The target was a DUF2442 domain-containing protein from Alphaproteobacteria. The site was an acidic stretch of strand together with the neighbouring helices and loops, and the binder was a 121-residue nanobody.

Target sequence: MSTLEIDVGDIRPVAVEFTADELVVTLADGRRIATPLDWYPSLLHASAAARTNFELMPMGIHWPELDEDLGIAGMLRGRSATRASQA

Starting nanobody: QVQLVETGGGLVQPGGSLRLSCTASGFTFSSYYMHWVRQAPGKGLEWLSSISKKLGKARYADSVKGRFTISRDNAKNTLYLQMNSLQPDDTAVYFCARSPFGSPIDDFDYWGQGTQVTVSS

A model of the two together, with the target as the first chain:
Amino acid sequence: MSTLEIDVGDIRPVAVEFTADELVVTLADGRRIATPLDWYPSLLHASAAARTNFELMPMGIHWPELDEDLGIAGMLRGRSATRASQA
Amino acid sequence: QVQLVETGGGLVQPGGSLRLSCTASGFTFSSYYMHWVRQAPGKGLEWLSSISKKLGKARYADSVKGRFTISRDNAKNTLYLQMNSLQPDDTAVYFCARSPFGSPIDDFDYWGQGTQVTVSS
């Protein structure tokens, strides 16, 4: 089907990497999303161990030690992480 | 069926305090971020505060930081908002909402019906 609907299986995360200043997520369809790490202060200030302790979910990523969840749909929209910057 | 029910609103004098509750049912409460949002008469929605799923990490809008405290009790499926130093411009309908992710750009997927808070002499 050639509609505007997005198949969520295509945006399923399959890998997560950290550079010095970016969070990089690889999707099942081969796309890579690089997002500034400072958009996510909890990840920015976390230890390397806490950052790498994540669980890949069908529509997002969960960090149990940080109590953080990042949605892939939100990453594709590209908005900053803080509510205060959006008020 | 997901339900969120806010209680605890009412009339309070300036400088007063109120504690709002939001009772959740129909879903695993500890699997969701919870939020407070208000709508003043004739205004749009204003996000106030959010709290993470299990560790209770809280964020606040600048307009309420230091005066409002969000908390949750996952054993009771209840979200709270302690509101201190209330002023007339805090008059609004207060809603609780949930989301599966903590990103500030995520849409809240279920909302309560709201509770009225009126701050007046």
């Amino acid at each position: 089907m050639s509609t505007l609907e997005i198949d969520v299986g295509d945006i399923r995360p399959v890998a997560v990497e950290f550079t010095a200043d970016e969070l990089v997520v690889t999707l099942a369809d081969g796309r890579r999303i690089a997002t500034p790490l400072d958009w996510y202060p909890s990840l920015l200030h976390a230890s390397a161990a806490a950052r790498t302790n994540f669980e890949l979910m069908p529509m997002g990523i969960h960090w149990p030690e940080l109590d953080e969840d990042l949605g892939i749909a939100g990453m594709l929209r590209g908005r900053s992480a803080t509510r205060a910057s959006q008020a | 069926q997901v339900q969120l029910v806010e209680t605890g609103g009412g009339l309070v004098q300036p400088g007063g305090s109120l504690r709002l509750s939001c009772t959740a049912s129909g879903f695993t409460f500890s699997s969701y971020y919870m939020h407070w949002v208000r709508q003043a008469p004739g205004k749009g929605l204003e996000w106030l505060s959010s709290i993470s799923k299990k560790l209770g990490k809280a964020r606040y809008a600048d307009s309420v930081k230091g005066r409002f405290t969000i908390s949750r009790d996952n054993a009771k499926n209840t979200l709270y908002l302690q509101m201190n130093s209330l002023q007339p411009d805090d008059t609004a309908v207060y809603f609780c909402a949930r989301s599966p992710f903590g990103s500030p750009i995520d849409d809240f997927d279920y909302w309560g019906q709201g509770t009225q808070v009126t701050v007046s002499s």

All structures and outcomes here were inferred from computed models of the interface, and none was measured. Numbering runs sequentially along each chain and follows no antibody scheme. Every substitution was in the nanobody, and each mutant was built on the running best and ranked against it.

The first mutant was Gly56Arg in CDR2, where the glycine only grazed target Asp67. The model suggested that it hindered recognition of the target. No reliable pose emerged, so contacts could not explain the loss, though the loop may have needed glycine's small size or backbone freedom.

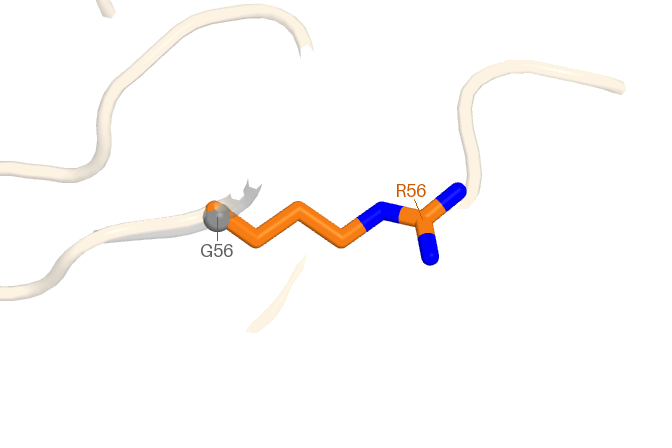
Gly56Arg laid onto the earlier pose, with the old residue gray and the new one orange; target residues, blue in close-ups, were too distant to draw. Only one of the repeated predictions is pictured each time, with dashes for its possible hydrogen bonds; the discussion ignores those that don't recur across predictions.

Leu55Tyr/Pro104Gln/Asp107Asn touched two loops. In CDR2, Leu55 lay against target Asp67 and hydrogen-bonded to it through the backbone. In CDR3, Pro104 rested on target Ala81 and Thr82, and Asp107 brushed target Arg77. Predicted binding worsened. The mutant could not be placed with confidence, and no single substitution could be blamed.

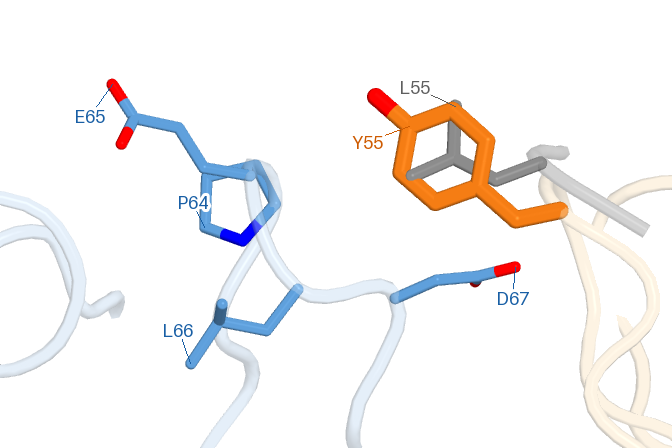
Leu55Tyr beside target Pro64, Glu65, Leu66 and Asp67.

Phe101Leu replaced a CDR3 ring that covered target Met59, Gly60, Asp69, Leu70 and Gly71. It weakened modelled binding and left the pose uncertain. Glycines expose the backbone of a strand, and a flat aromatic ring probably suited that surface better than a smaller, branched side chain.

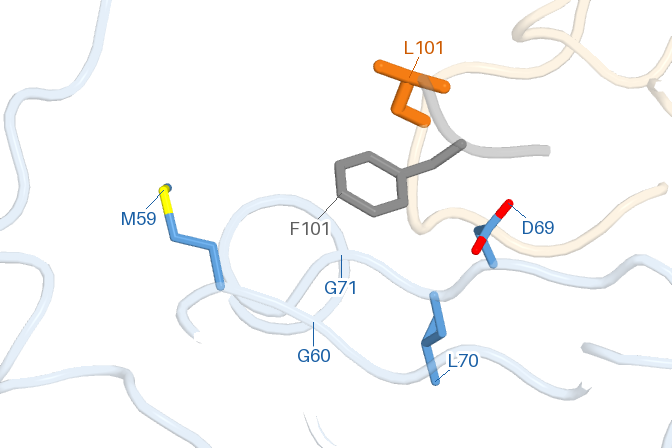
Phe101Leu with target Met59, Gly60 and Asp69 to Gly71.

Leu55Asp put a carboxylate where leucine had leaned on target Asp67. The prediction was poorer recognition, with no dependable pose. Aspartate could in principle keep the backbone hydrogen bond, so repulsion from the target's acid or lost packing was the likelier cause.

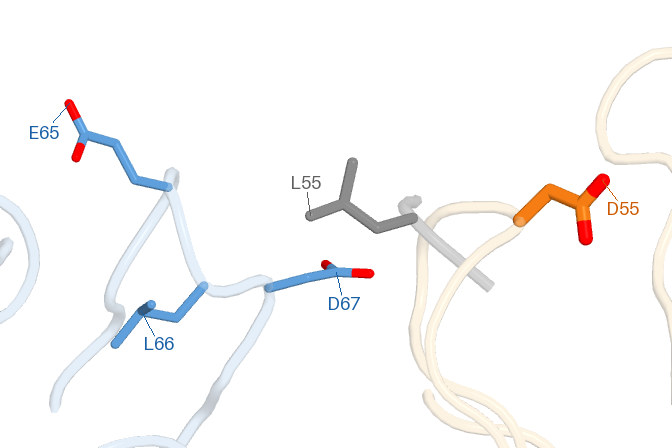
Leu55Asp laid onto the earlier pose, near target Glu65, Leu66 and Asp67.

Ser52Asp/Phe101Leu/Gly102Leu changed the ring over the target's glycines along with two hydrogen-bonding residues. Ser52 in CDR2 bonded to target Asp67, and Gly102 paired backbone to backbone with target Asp69. Computed binding worsened, and the pose was unresolved. Phe101Leu had already hurt alone, so any added cost from like charges or a crowded backbone could not be separated out.

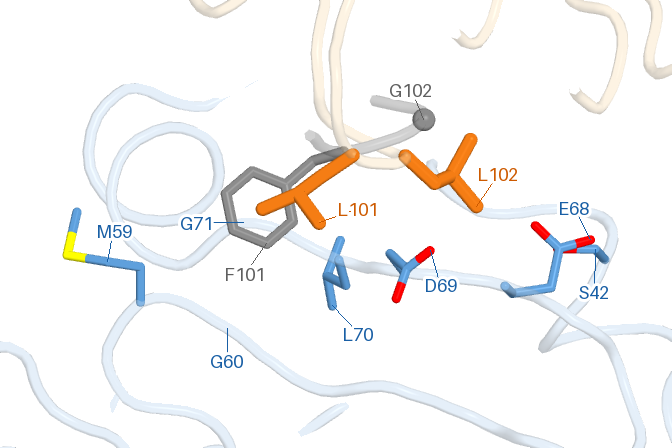
Phe101Leu and Gly102Leu with target Met59, Gly60 and Glu68 to Gly71.

Ser103Asn lengthened a CDR3 residue that had only glancing contact with target Asp69 and Arg83. It strengthened predicted binding and became the running best. In a shifted pose, the asparagine sat against target Leu70 and Gly74 and hydrogen-bonded to the backbone of target Gly71, while the nanobody's Phe101 slipped off target Met59 and Gly60. The amide probably reached a backbone partner that serine was too short to use.

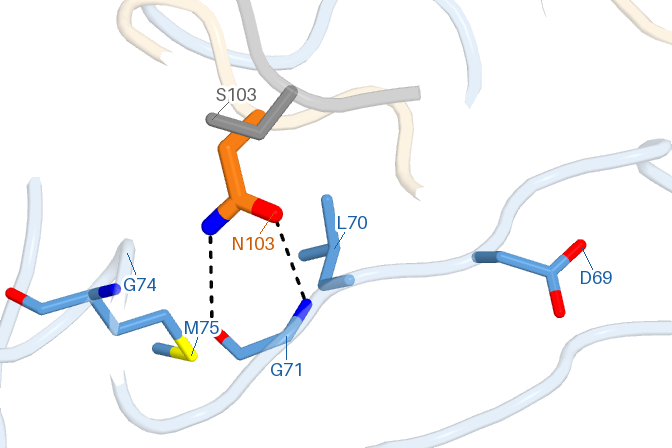
Ser103Asn with target Asp69 to Gly71, Gly74 and Met75.

Asn103Asp then swapped that amide, bonded to target Gly71, for an acid of similar shape. The model suggested that this hindered recognition. The pose moved and the aspartate merely skimmed target Gly71. The nanobody's Phe101 regained target Met59 and Gly60, but its Ile105 left target Ser80. Aspartate's side chain cannot ordinarily donate a hydrogen bond, and its charge may also have been unwelcome beside the acidic strand.

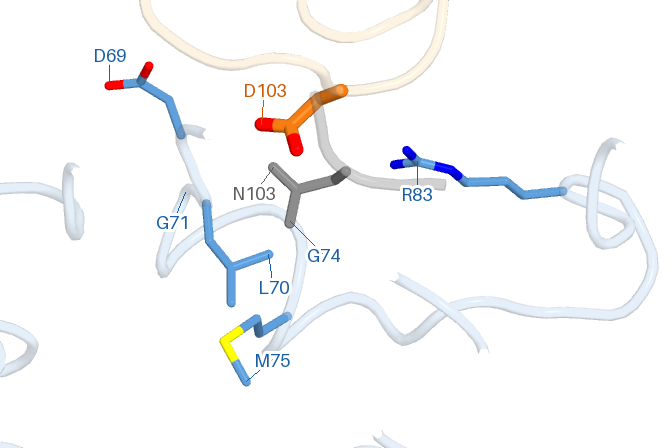
Asn103Asp with target Asp69 to Gly71, Gly74, Met75 and Arg83.

In Leu55Arg/Phe101Ser/Ile105Thr, the outgoing residues touched target Asp67, Asp69 to Gly71, and Ser80, respectively. Predicted binding worsened sharply, and no trustworthy pose remained. All three positions traded a hydrophobic side chain for a polar one. Loss of the ring was a plausible contributor, but this mutant did not isolate it.

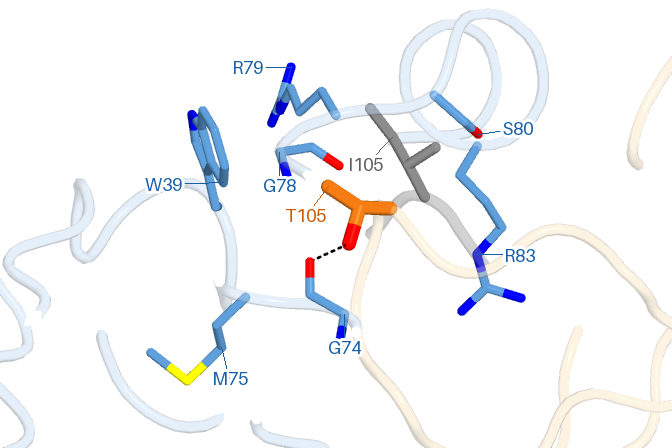
Ile105Thr among target Trp39, Gly74, Met75, Arg79 and Ser80.

Pro104Met replaced a proline that, in the running best, lay against target Trp39 and Tyr40. It strengthened modelled binding and was carried forward with Asn103. The methionine made only faint contact with target Gly71, Ala73 and Gly74. However, the pose shifted, returning the nanobody's Phe101 to target Met59 and Gly60 and taking its Ile105 off target Ser80. Methionine's own contacts explained little, so removing proline's constraint may have let CDR3 settle better.

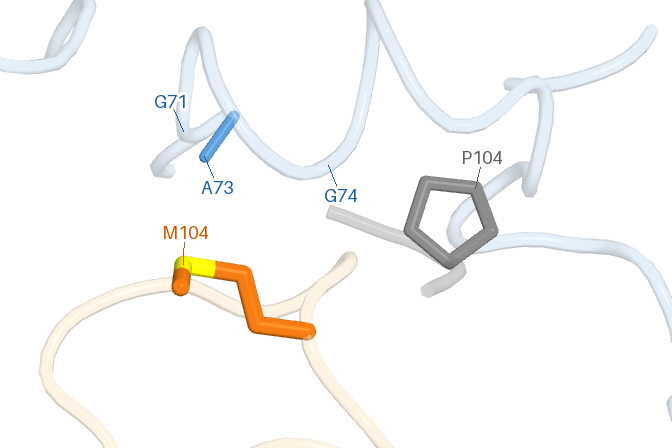
Pro104Met near target Gly71, Ala73 and Gly74, with the old binder laid onto the new pose.

Phe101Ser, this time alone, removed the ring spanning target Met59, Gly60 and Asp69 to Gly71. The model suggested that it greatly hindered recognition, and offered no convincing pose. The drop was larger than leucine had caused in the starting design, consistent with a need for broad nonpolar coverage.

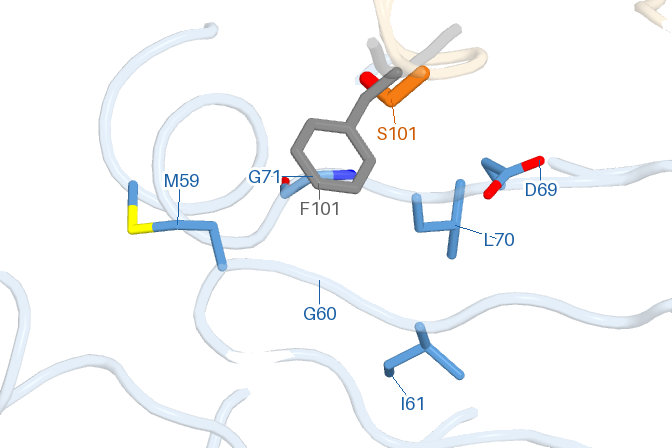
Phe101Ser with target Met59 to Ile61 and Asp69 to Gly71.

Arg59Ile altered a CDR2 residue that hovered at the edge of target Ser80 to Arg83. Predicted binding held about level, and the running best kept its arginine. Isoleucine did settle against target Thr82, but the similar result from such different side chains suggested a tolerant position.

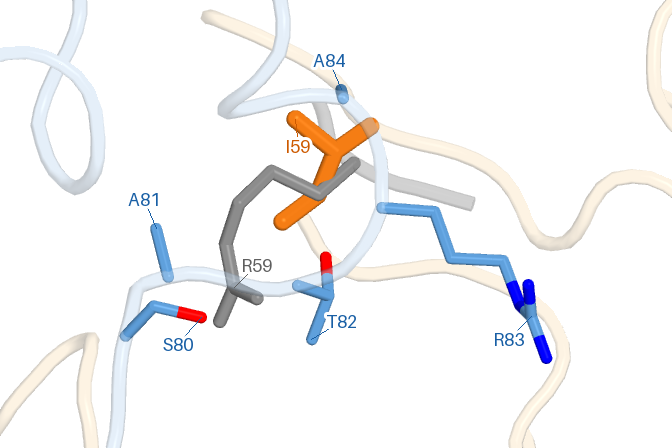
Arg59Ile beside target Ser80 to Ala84.

Tyr33Phe/Gly56Asn/Phe101Val involved all three CDRs. Tyr33 in CDR1 lay on target Asp69 and hydrogen-bonded to the backbone of target Asp67 and Asp69. Gly56 grazed target Asp67, and Phe101 covered the patch around target Gly60 and Gly71. Computed binding weakened severely, with no credible pose. Losing the tyrosine hydroxyl and the CDR3 ring could both have mattered, as could replacing the glycine.

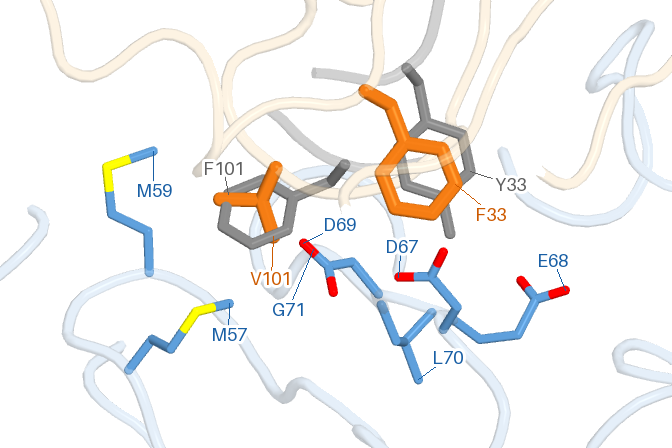
Phe101Val and Tyr33Phe with target Met57, Met59 and Asp67 to Gly71.

Asn103Ser restored the original serine where asparagine touched target Leu70 and bonded to the backbone of target Gly71. The model indicated much poorer recognition and could not place the nanobody reliably. The Met104 design thus appeared to depend heavily on the asparagine as an anchor.

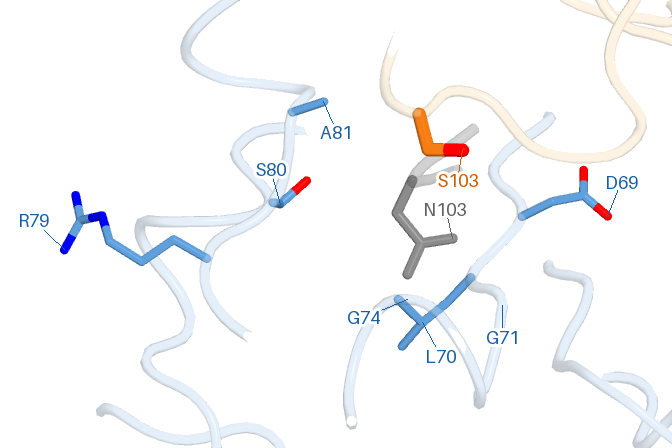
Asn103Ser with target Asp69 to Gly71, Gly74 and Arg79 to Ala81.

Ser52Gln enlarged the small residue that nestled against target Asp67 and hydrogen-bonded to it. Predicted binding worsened. Glutamine still touched that aspartate but bonded to the backbone of target Leu66 and Asp67, while the nanobody's Lys57 lost its own bond to target Leu66. The longer side chain seemed to displace a neighbour while giving up serine's well-placed bond.

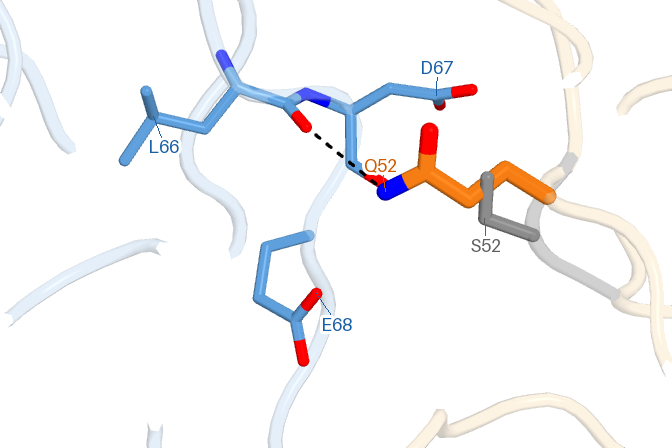
Ser52Gln beside target Leu66, Asp67 and Glu68.

Tyr33Thr shortened the side chain that reached the backbone of target Asp67 and Asp69. It weakened modelled binding greatly. The nanobody adopted a different pose, with threonine only brushing target Glu68. A hydroxyl alone was apparently not enough without the ring to carry it to the strand and supply packing.

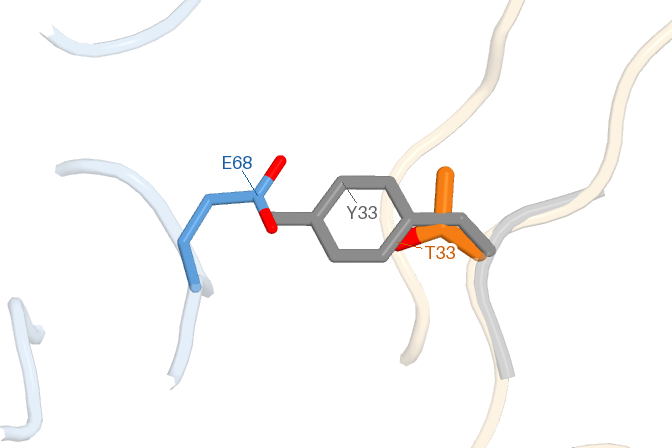
Tyr33Thr near target Glu68, with the old binder laid onto the new pose.

Lys53His/Gly102Val/Asn103Phe changed three residues along the target strand. Lys53 in CDR2 formed a salt bridge with target Asp69 and a backbone bond to target Asp67, while Gly102 and Asn103 bonded to the backbone of target Asp69 and Gly71, respectively. The model suggested that recognition suffered badly, and the pose was indeterminate. Lost charge, crowding and the missing amide were all possible causes.

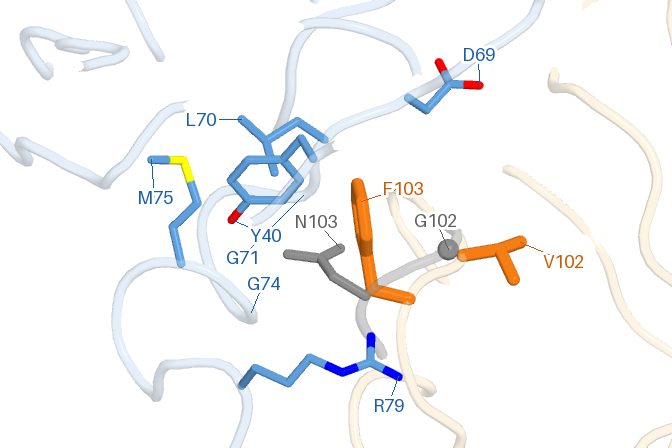
Asn103Phe and Gly102Val with target Tyr40, Asp69 to Gly71 and Gly74.

In Lys57Arg/Pro100Val/Met104Asp, the CDR2 lysine had bonded to the backbone of target Leu66. In CDR3, the proline had scarcely reached target Asp69, and the methionine had skimmed target Gly71, Ala73 and Gly74. Predicted binding improved, and all three substitutions entered the running best.

The new Arg57 lay against target Ser42, bonded to the backbone of target Leu66 and Asp67, and formed a salt bridge with target Glu68. Asp104 touched target Gly74 and paired with target Arg77, while Val100 stayed peripheral. The nanobody's Tyr33 also gained a bond to target Glu68, and its Phe101 reached target Met57. Better charge matching in both loops was a reasonable explanation, although none of the substitutions was tested alone.

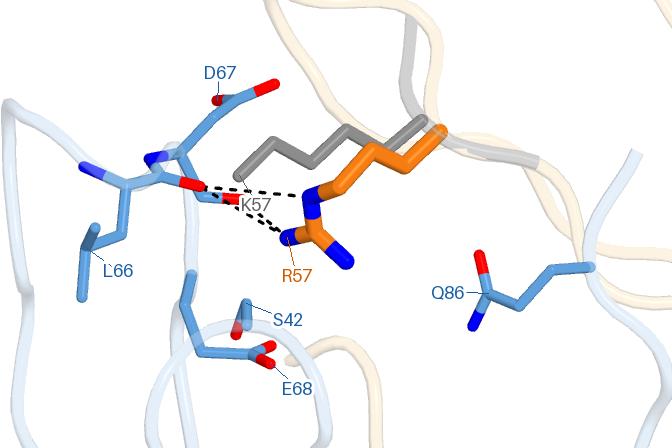
Lys57Arg with target Ser42, Leu66 to Glu68 and Gln86.

Asn103Ser was tried again on this background, where the asparagine still engaged target Leu70 and Gly71. It weakened predicted binding. Serine made no consistent contact, and the pose shifted. The nanobody's Asp107 gained a salt bridge with target Arg77, but its Arg59, Phe101 and Asp104 came away from target Ala81, Met57 and Gly74, respectively. Once again, the amide seemed to hold CDR3 in place.

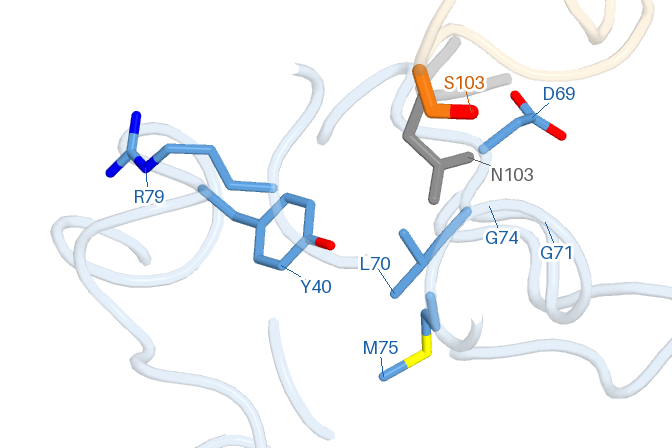
Asn103Ser with target Tyr40, Asp69 to Gly71, Gly74, Met75 and Arg79.

The best design of the series was Lys57Arg/Pro100Val/Ser103Asn/Pro104Asp relative to the start. It ranked far above the starting nanobody, with a moderately confident predicted interface.

Its sequence: QVQLVETGGGLVQPGGSLRLSCTASGFTFSSYYMHWVRQAPGKGLEWLSSISKKLGRARYADSVKGRFTISRDNAKNTLYLQMNSLQPDDTAVYFCARSVFGNDIDDFDYWGQGTQVTVSS

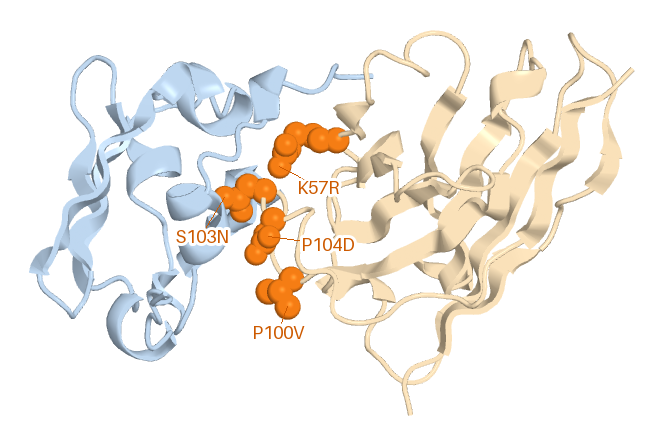
The whole final complex, with the target pale blue, the nanobody pale orange and side chains that differ from the start as orange spheres.

Overall, the predictions favored a binder that gripped the target from Leu66 to Gly71, through its backbone as well as its acids. On the nanobody, the clearest preferences were tyrosine at 33 to reach that backbone, phenylalanine at 101 to cover the patch around the target's glycines, and asparagine at 103 to bond to target Gly71. CDR2 did best with a small serine at 52, leucine at 55 and glycine at 56, while position 59 accepted arginine or isoleucine and CDR3 position 104 did better with methionine than proline.

With support only from combined substitutions, the predictions also favored glycine at 102 and locally matched charges: nanobody Lys53 and Arg57 facing target Asp69 and Glu68, and nanobody Asp104 facing target Arg77. They disfavored acids at nanobody positions 55 and 103, longer side chains at 52 and 56, serine at 103, and especially loss of the aromatic ring at 33 or 101.